# Reshaping a minibinder against vignain

The target was vignain, a cysteine protease from Ricinus communis: TVPASVDWRKKGAVTSVKDQGQCGSCWAFSTIVAVEGINQIKTNKLVSLSEQELVDCDTDQNQGCNGGLMDYAFEFIKQRGGITTEANYPYEAYDGTCDVSKENAPAVSIDGHENVPENDENALLKAVANQPVSVAIDAGGSDFQFYSEGVFTGSCGTELDHGVAIVGYGTTIDGTKYWTVKNSWGPEWGEKGYIRMERGISDKEGLCGIAMEASYPIKKSSNNPSGIK

The starting binder had 72 residues: KGLKDFKFENQEDVEKFLEEVERVLESDASEEELEEGLEIIVELFKEGWITQSQLRKYARLLKKAIREVRER

Folding the sequences together gives this model.
């Protein structure tokens, strides 16, 4: 069984809300939230990590500001020995050239990733109870884009076009269940950069398809690059 | 013949390829054929032939099929 509510922000596992700008790099921001989260859980240290490293350097299968998949980003981080800090490799909102010297200074490593069983909000709940989880949603509709507050109940489809991260879940006083979702459109959007999205709807895909493409990084230990020096 | 034999000169060619991927997903396709399909999907995305939404859809389906074949 899992807790009735979880908020990874209150547990210190979530960095401030970031802004992807005019760059279609949501996949990188989604990936980074999940990696920041599991690193804090395993090490007790919250470290803001670099989306720009992913945009510039994770280019074999992903396409920087033109899009990508969080799963490919997780595997990039594993294969390259980690990901560096936001401070070392700051976000520029453009497709840059991979800065190999900054890439060669990883701060956090992971051991791979796992997918949540699709179309199963109960499996998703169990995953979120353990750590922040990267998900994809249909964010193409105006109701989502102009969301300002409250628990979002639609309308939206299931054409997954935006990567975000679930950082918690709960229930309102009047009984509405929700996911707490960190977006990457800056702190002025939604509820200080977050959206609460109705949880436990009748459609197996979840609201806006939130249960269709969920994944999370695996980190087996508290060890990180350079932490053994 | 197979997924690797497709050539892409226009959107109609892309649509026919995606239809063939869907047929392959319903068949007893080999892991190799499924992996070839996934590679082509990614390349179509990189070349601007398909959208992010299409990339997510077809990559998800093909990755699931590959896992199922590996588990047999």

The site on the target included a largely hydrophobic patch formed by Leu69, Met70, Ala136 and Leu160. Around it lay a loop carrying Gln61, Gln63, Gly67 and Gly68, and the acidic residues Asp71, Glu118 and Glu213. The binder met this surface with its second and third helices.

Every structure and outcome here was predicted by computer, and none was measured. Each mutant was made from the running best, initially the starting binder, and compared with it.

## 1. Positions 56 and 63

The first mutant had aspartate in place of Arg56 and methionine in place of Lys63. Arg56 had covered the hydrophobic patch and formed a salt bridge with target Glu213, while Lys63 had paired with target Asp71 and touched Tyr72.

It came out behind in the prediction. The binder shifted pose, leaving its Asp56 against target Asp161 and its Met63 against the target's Gln63 loop. Losing both salt bridges and bringing a negative charge to an acidic surface probably contributed.

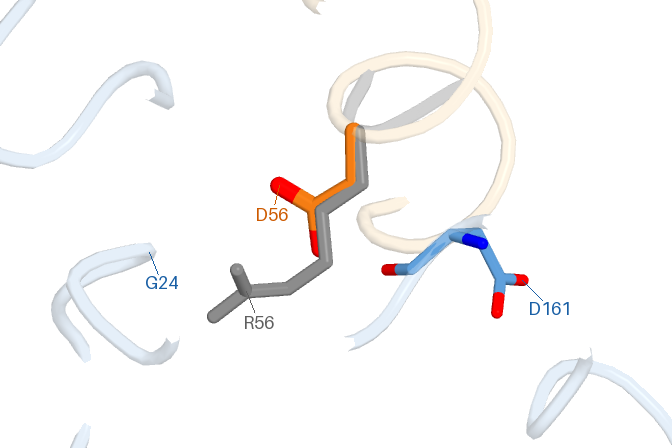
Aspartate (orange) in place of Arg56 (gray), with target Gly24 and Asp161 (blue) and the old binder laid onto the new pose. These views use one predicted model apiece and draw its polar contacts as dashes; the text goes by what most predictions agree on, which may be fewer bonds.

## 2. Positions 42 and 56

Proline went in place of Val42, which had touched target Gln61 and Tyr72, and phenylalanine in place of Arg56 on the patch.

The modelled interaction got weaker. Pro42 kept valine's partners and Phe56 covered the patch, but the salt bridge to target Glu213 disappeared, as did a hydrogen bond from binder Lys46 to the backbone of target Asp60. Neither swap could be blamed individually.

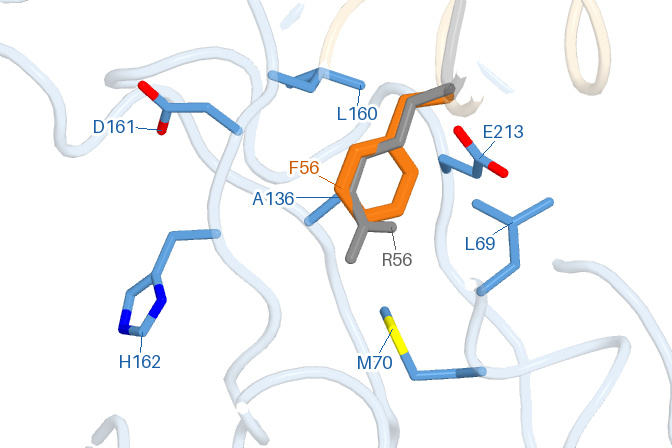
Phenylalanine in place of Arg56, with target Leu69, Met70, Ala136, Leu160 and Glu213.

## 3. Positions 45, 52, 53 and 56

This mutant carried threonine in place of Phe45, tryptophan in place of Gln52, histidine in place of Ser53 and tyrosine in place of Arg56. Phe45 had rested on target Gln63 and Gly67, and Gln52 had hydrogen-bonded to the backbone of target Gly68. Ser53 had only grazed the target, beside Arg56's patch.

The predicted loss was large, and the binder could not be placed reliably, so no contacts could explain it.

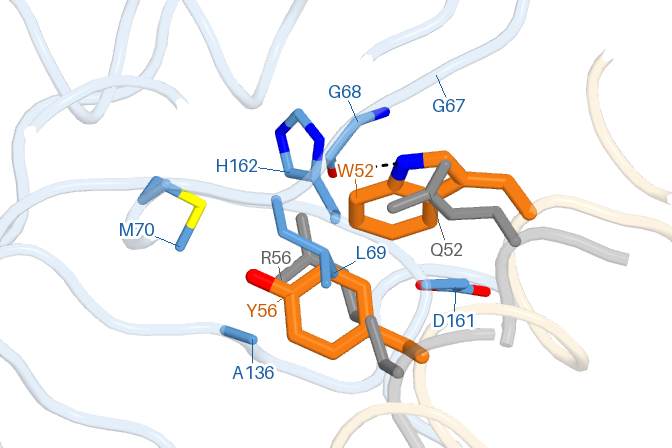
Tyrosine in place of Arg56 and tryptophan in place of Gln52, with target Gly67, Gly68, Leu69 and Met70.

## 4. Positions 52 and 63

Tyrosine went in place of Gln52, the partner of target Gly68, and phenylalanine in place of Lys63, the partner of target Asp71.

The pair was predicted to destabilize the complex severely, and no dependable pose emerged. Bulky rings may have been poor substitutes for one or both polar contacts.

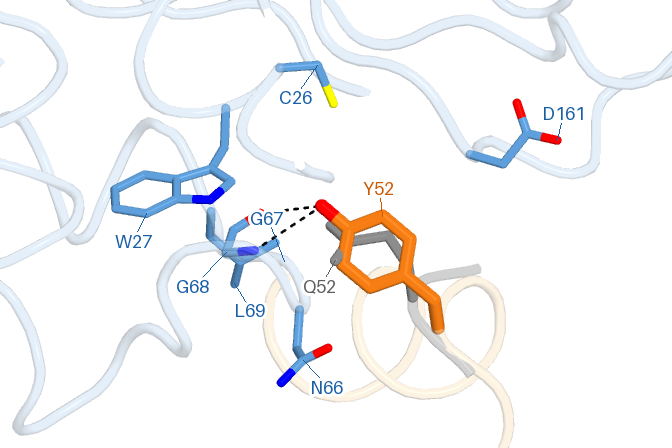
Tyrosine in place of Gln52, with target Cys26, Trp27, Gly67 and Gly68.

## 5. Positions 56 and 64

Next came histidine in place of Arg56 and isoleucine in place of Lys64. The old residues had formed salt bridges with target Glu213 and Glu118, respectively.

This mutant came out ahead in the prediction and became the running best. His56 touched target Leu69 and Leu160 and hydrogen-bonded to Glu213. Ile64 stayed against target Glu118, which now paired with binder Arg67. Both acids thus kept polar partners, perhaps making the original bridges dispensable.

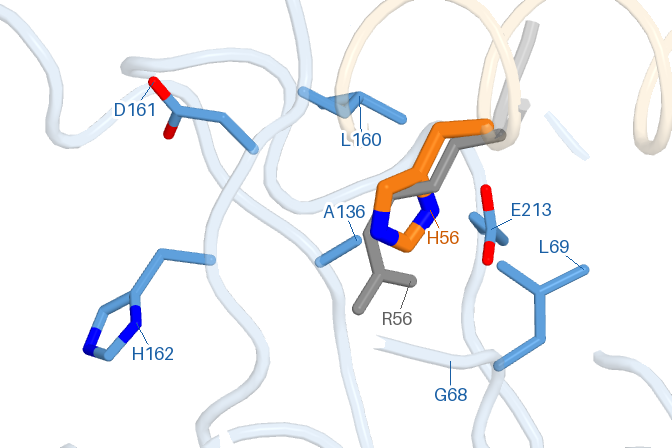
Histidine in place of Arg56, with target Leu69, Leu160 and Glu213.

## 6. Positions 36 and 56

Aspartate went in place of Glu36, which had no lasting target contact, and phenylalanine in place of His56, which had touched target Leu69, Leu160 and Glu213.

The result was a predicted loss. Phe56 additionally reached target Met70, Ala136, Asp161 and His162, but gave up the hydrogen bond. Whether that trade or the other swap was responsible remained unclear.

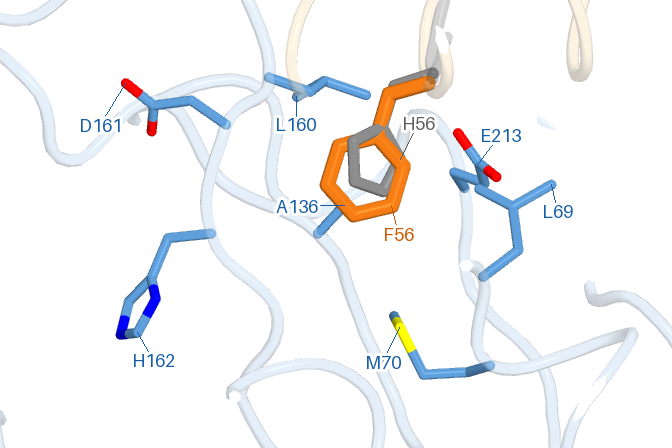
Phenylalanine in place of His56, with target Met70, Ala136, His162 and Glu213.

## 7. Positions 56 and 63

The swaps were asparagine in place of His56, which had bonded to target Glu213, and tyrosine in place of Lys63, which had paired with target Asp71.

The modelled interaction got much weaker, with no trustworthy pose. Removing the positive charge facing Asp71 was one plausible cause.

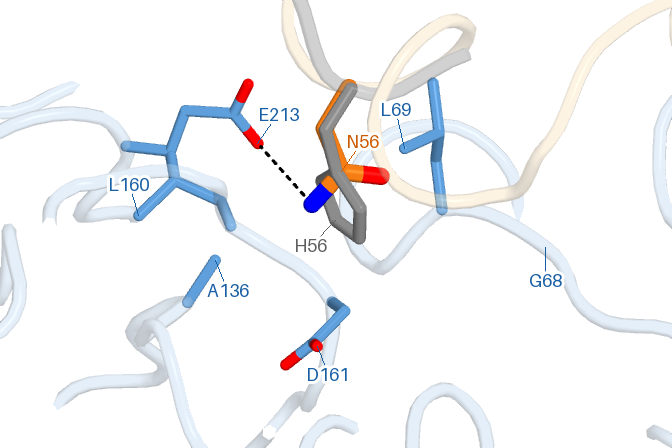
Asparagine in place of His56, with target Leu69, Leu160 and Glu213.

## 8. Positions 7 and 33

Glutamate went in place of Lys7, in a loop, and asparagine in place of Glu33, in the second helix. Neither old residue had consistently touched the target.

The prediction was essentially unchanged, and the running best stayed. The new residues made no lasting contact either, which probably explained the tie.

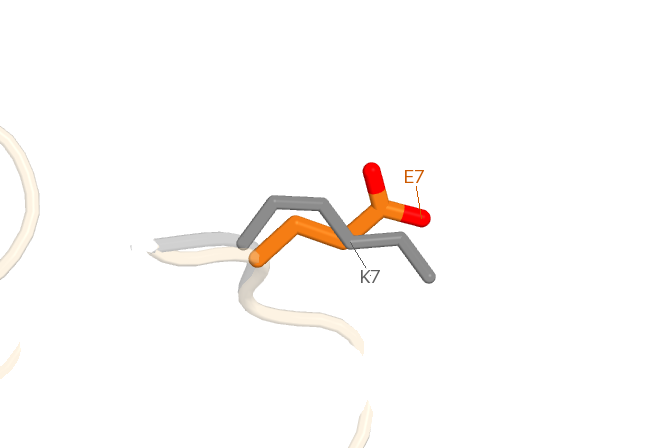
Glutamate in place of Lys7, with no target residue near enough to draw.

## 9. Positions 2, 25, 45 and 56

Outside the interface, leucine went in place of Gly2 and valine in place of Leu25. Within it, leucine went in place of Phe45, which had touched target Gln63 and Gly67, and phenylalanine in place of His56 on the patch.

Together they were predicted to stabilize the complex, and all four were carried forward. Leu45 kept the same partners, Phe56 spread across the patch, and binder Arg60 gained a hydrogen bond to the backbone of target Met212. Since Phe56 had also appeared in two predicted losses, any benefit from it apparently depended on the accompanying swaps.

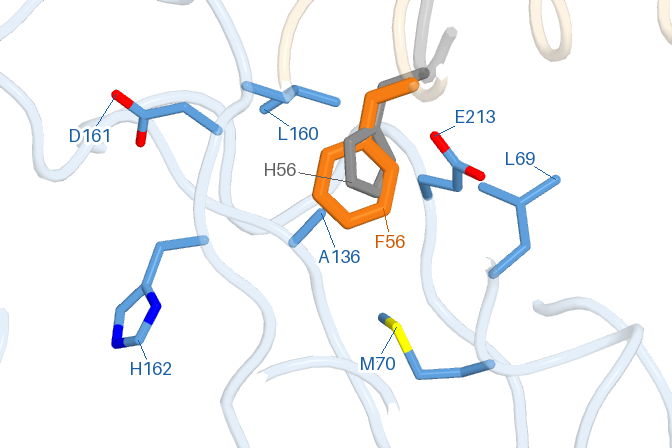
Phenylalanine in place of His56, with target Leu69, Met70, Ala136 and Leu160.

## 10. Positions 42 and 51

This mutant had proline in place of Val42, which had touched target Gln61 and Tyr72, and aspartate in place of Thr51, a loop residue without a regular target partner.

A predicted gain made it the running best. Pro42 touched only target Gln61, Asp51 stayed unengaged, and binder Ile64 regained a contact with target Glu118 lost in mutant 9. These small shifts offered no clear explanation.

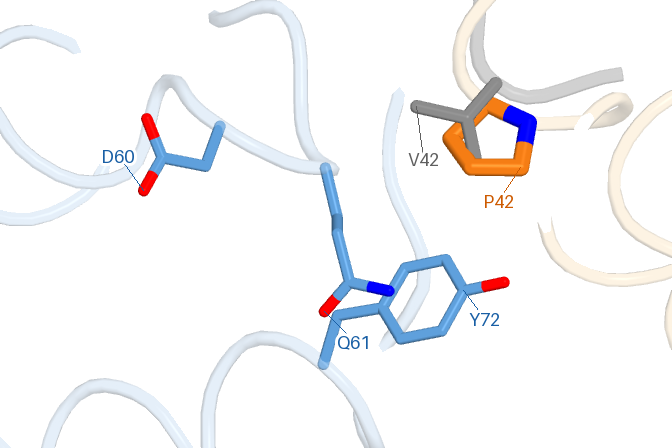
Proline in place of Val42, with target Asp60, Gln61 and Tyr72.

## 11. Positions 42 and 63

Valine returned in place of Pro42, beside target Gln61, and arginine went in place of Lys63, the partner of target Asp71.

The mutant fell behind in the prediction, although both contacts survived. Binder Ile64 lost touch with target Glu118, but the cause was uncertain. Positive charge alone may not have been enough at position 63.

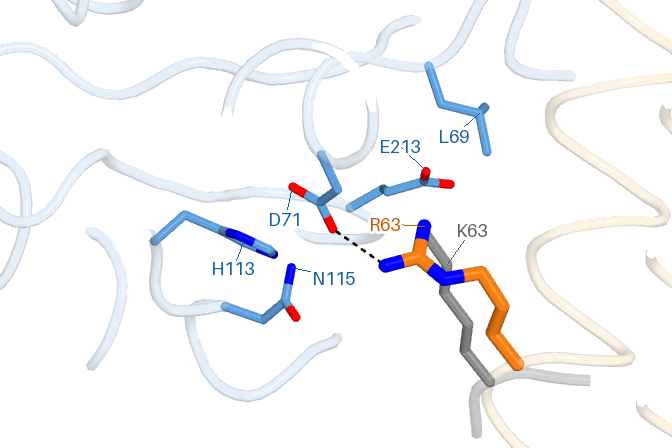
Arginine in place of Lys63, with target Leu69, Asp71 and Glu213.

## 12. Positions 55 and 67

Phenylalanine went in place of Leu55, which had lain against target Gly68 and Leu69, and lysine in place of Arg67, which had paired with target Glu118.

The modelled interaction got slightly weaker. Phe55 additionally reached target Tyr72, while Lys67 made no lasting contact. Binder Arg60 took up a salt bridge with Glu118, possibly softening the loss.

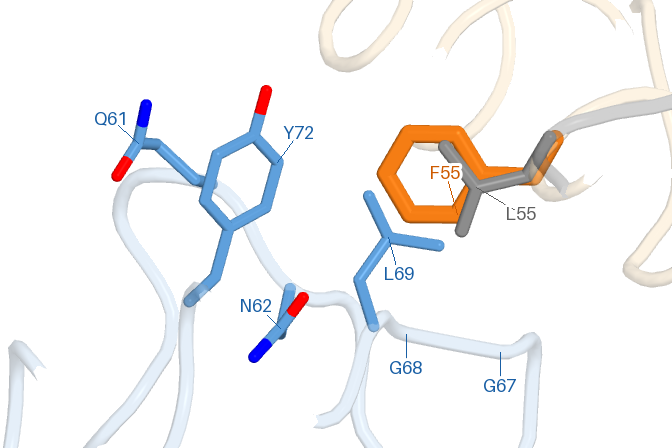
Phenylalanine in place of Leu55, with target Gly68, Leu69 and Tyr72.

## 13. Positions 45, 51, 55 and 63

Phenylalanine went in place of each of Leu45, Leu55 and Lys63, and threonine in place of the unengaged Asp51. The leucines had lined the target's loop from Gln63 to Leu69, and the lysine had paired with target Asp71.

This mutant came out far behind in the prediction, without a reliable pose. As in mutants 4 and 7, an aromatic ring at position 63 was a suspect, though it was never tested alone.

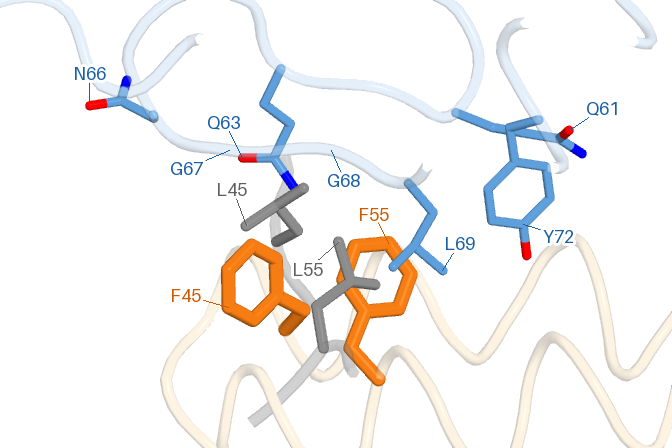
Phenylalanine in place of Leu55 and Leu45, with target Gln63, Gly67, Gly68 and Leu69.

## 14. Positions 42 and 64

Valine went in place of Pro42, which had touched target Gln61, and lysine in place of Ile64, which had touched target Glu118.

The prediction stayed about level, and the running best was kept. Val42 still touched Gln61. Binder Lys64 and Arg60 formed salt bridges with Glu118 as binder Arg67 lost its own, suggesting that these basic residues could cover for one another.

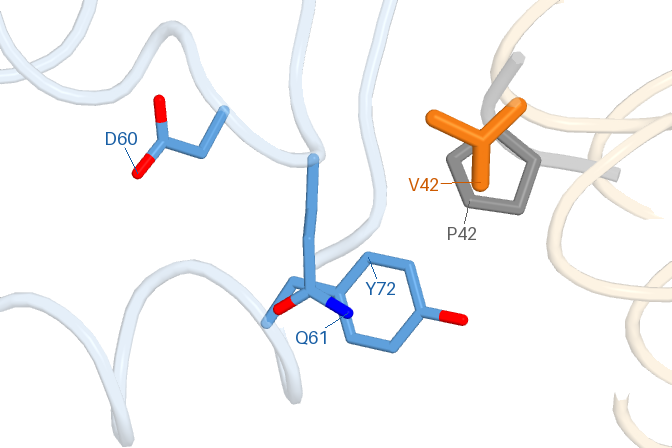
Valine in place of Pro42, with target Asp60, Gln61 and Tyr72.

## What the predictions favored

The overall best was mutant 10, far ahead of the start in the prediction and with a confidently modelled interface. It carried the new residues Leu2, Val25, Pro42, Leu45, Asp51, Phe56 and Ile64.

Its sequence was: KLLKDFKFENQEDVEKFLEEVERVVESDASEEELEEGLEIIPELLKEGWIDQSQLFKYARLLKIAIREVRER

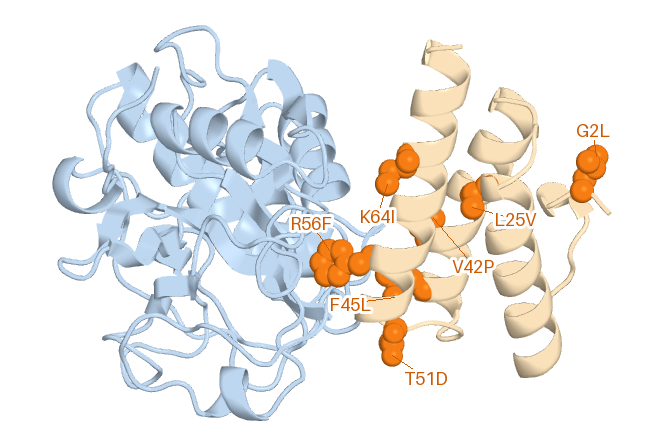
The final complex, with the target pale blue, the binder pale orange and side chains that differ from the start as orange spheres.

The predictions favored an interface carried mainly by the binder's third helix. Gln52 bonded to the target's Gly68 backbone, Leu55 lay on target Leu69, and a ring at position 56 met the hydrophobic patch, though phenylalanine came out ahead only in certain company. Lys63 paired with target Asp71, Arg60 bonded to target Met212, and a basic residue at 64 or 67 met target Glu118. On the second helix, Leu45 and proline or valine at 42 rested against the target's glutamines.

The predictions argued against replacing binder Lys63, especially with an aromatic residue, and against large rings at 52 or an acid at 56. Because swaps always came in groups, each of these preferences remained an inference.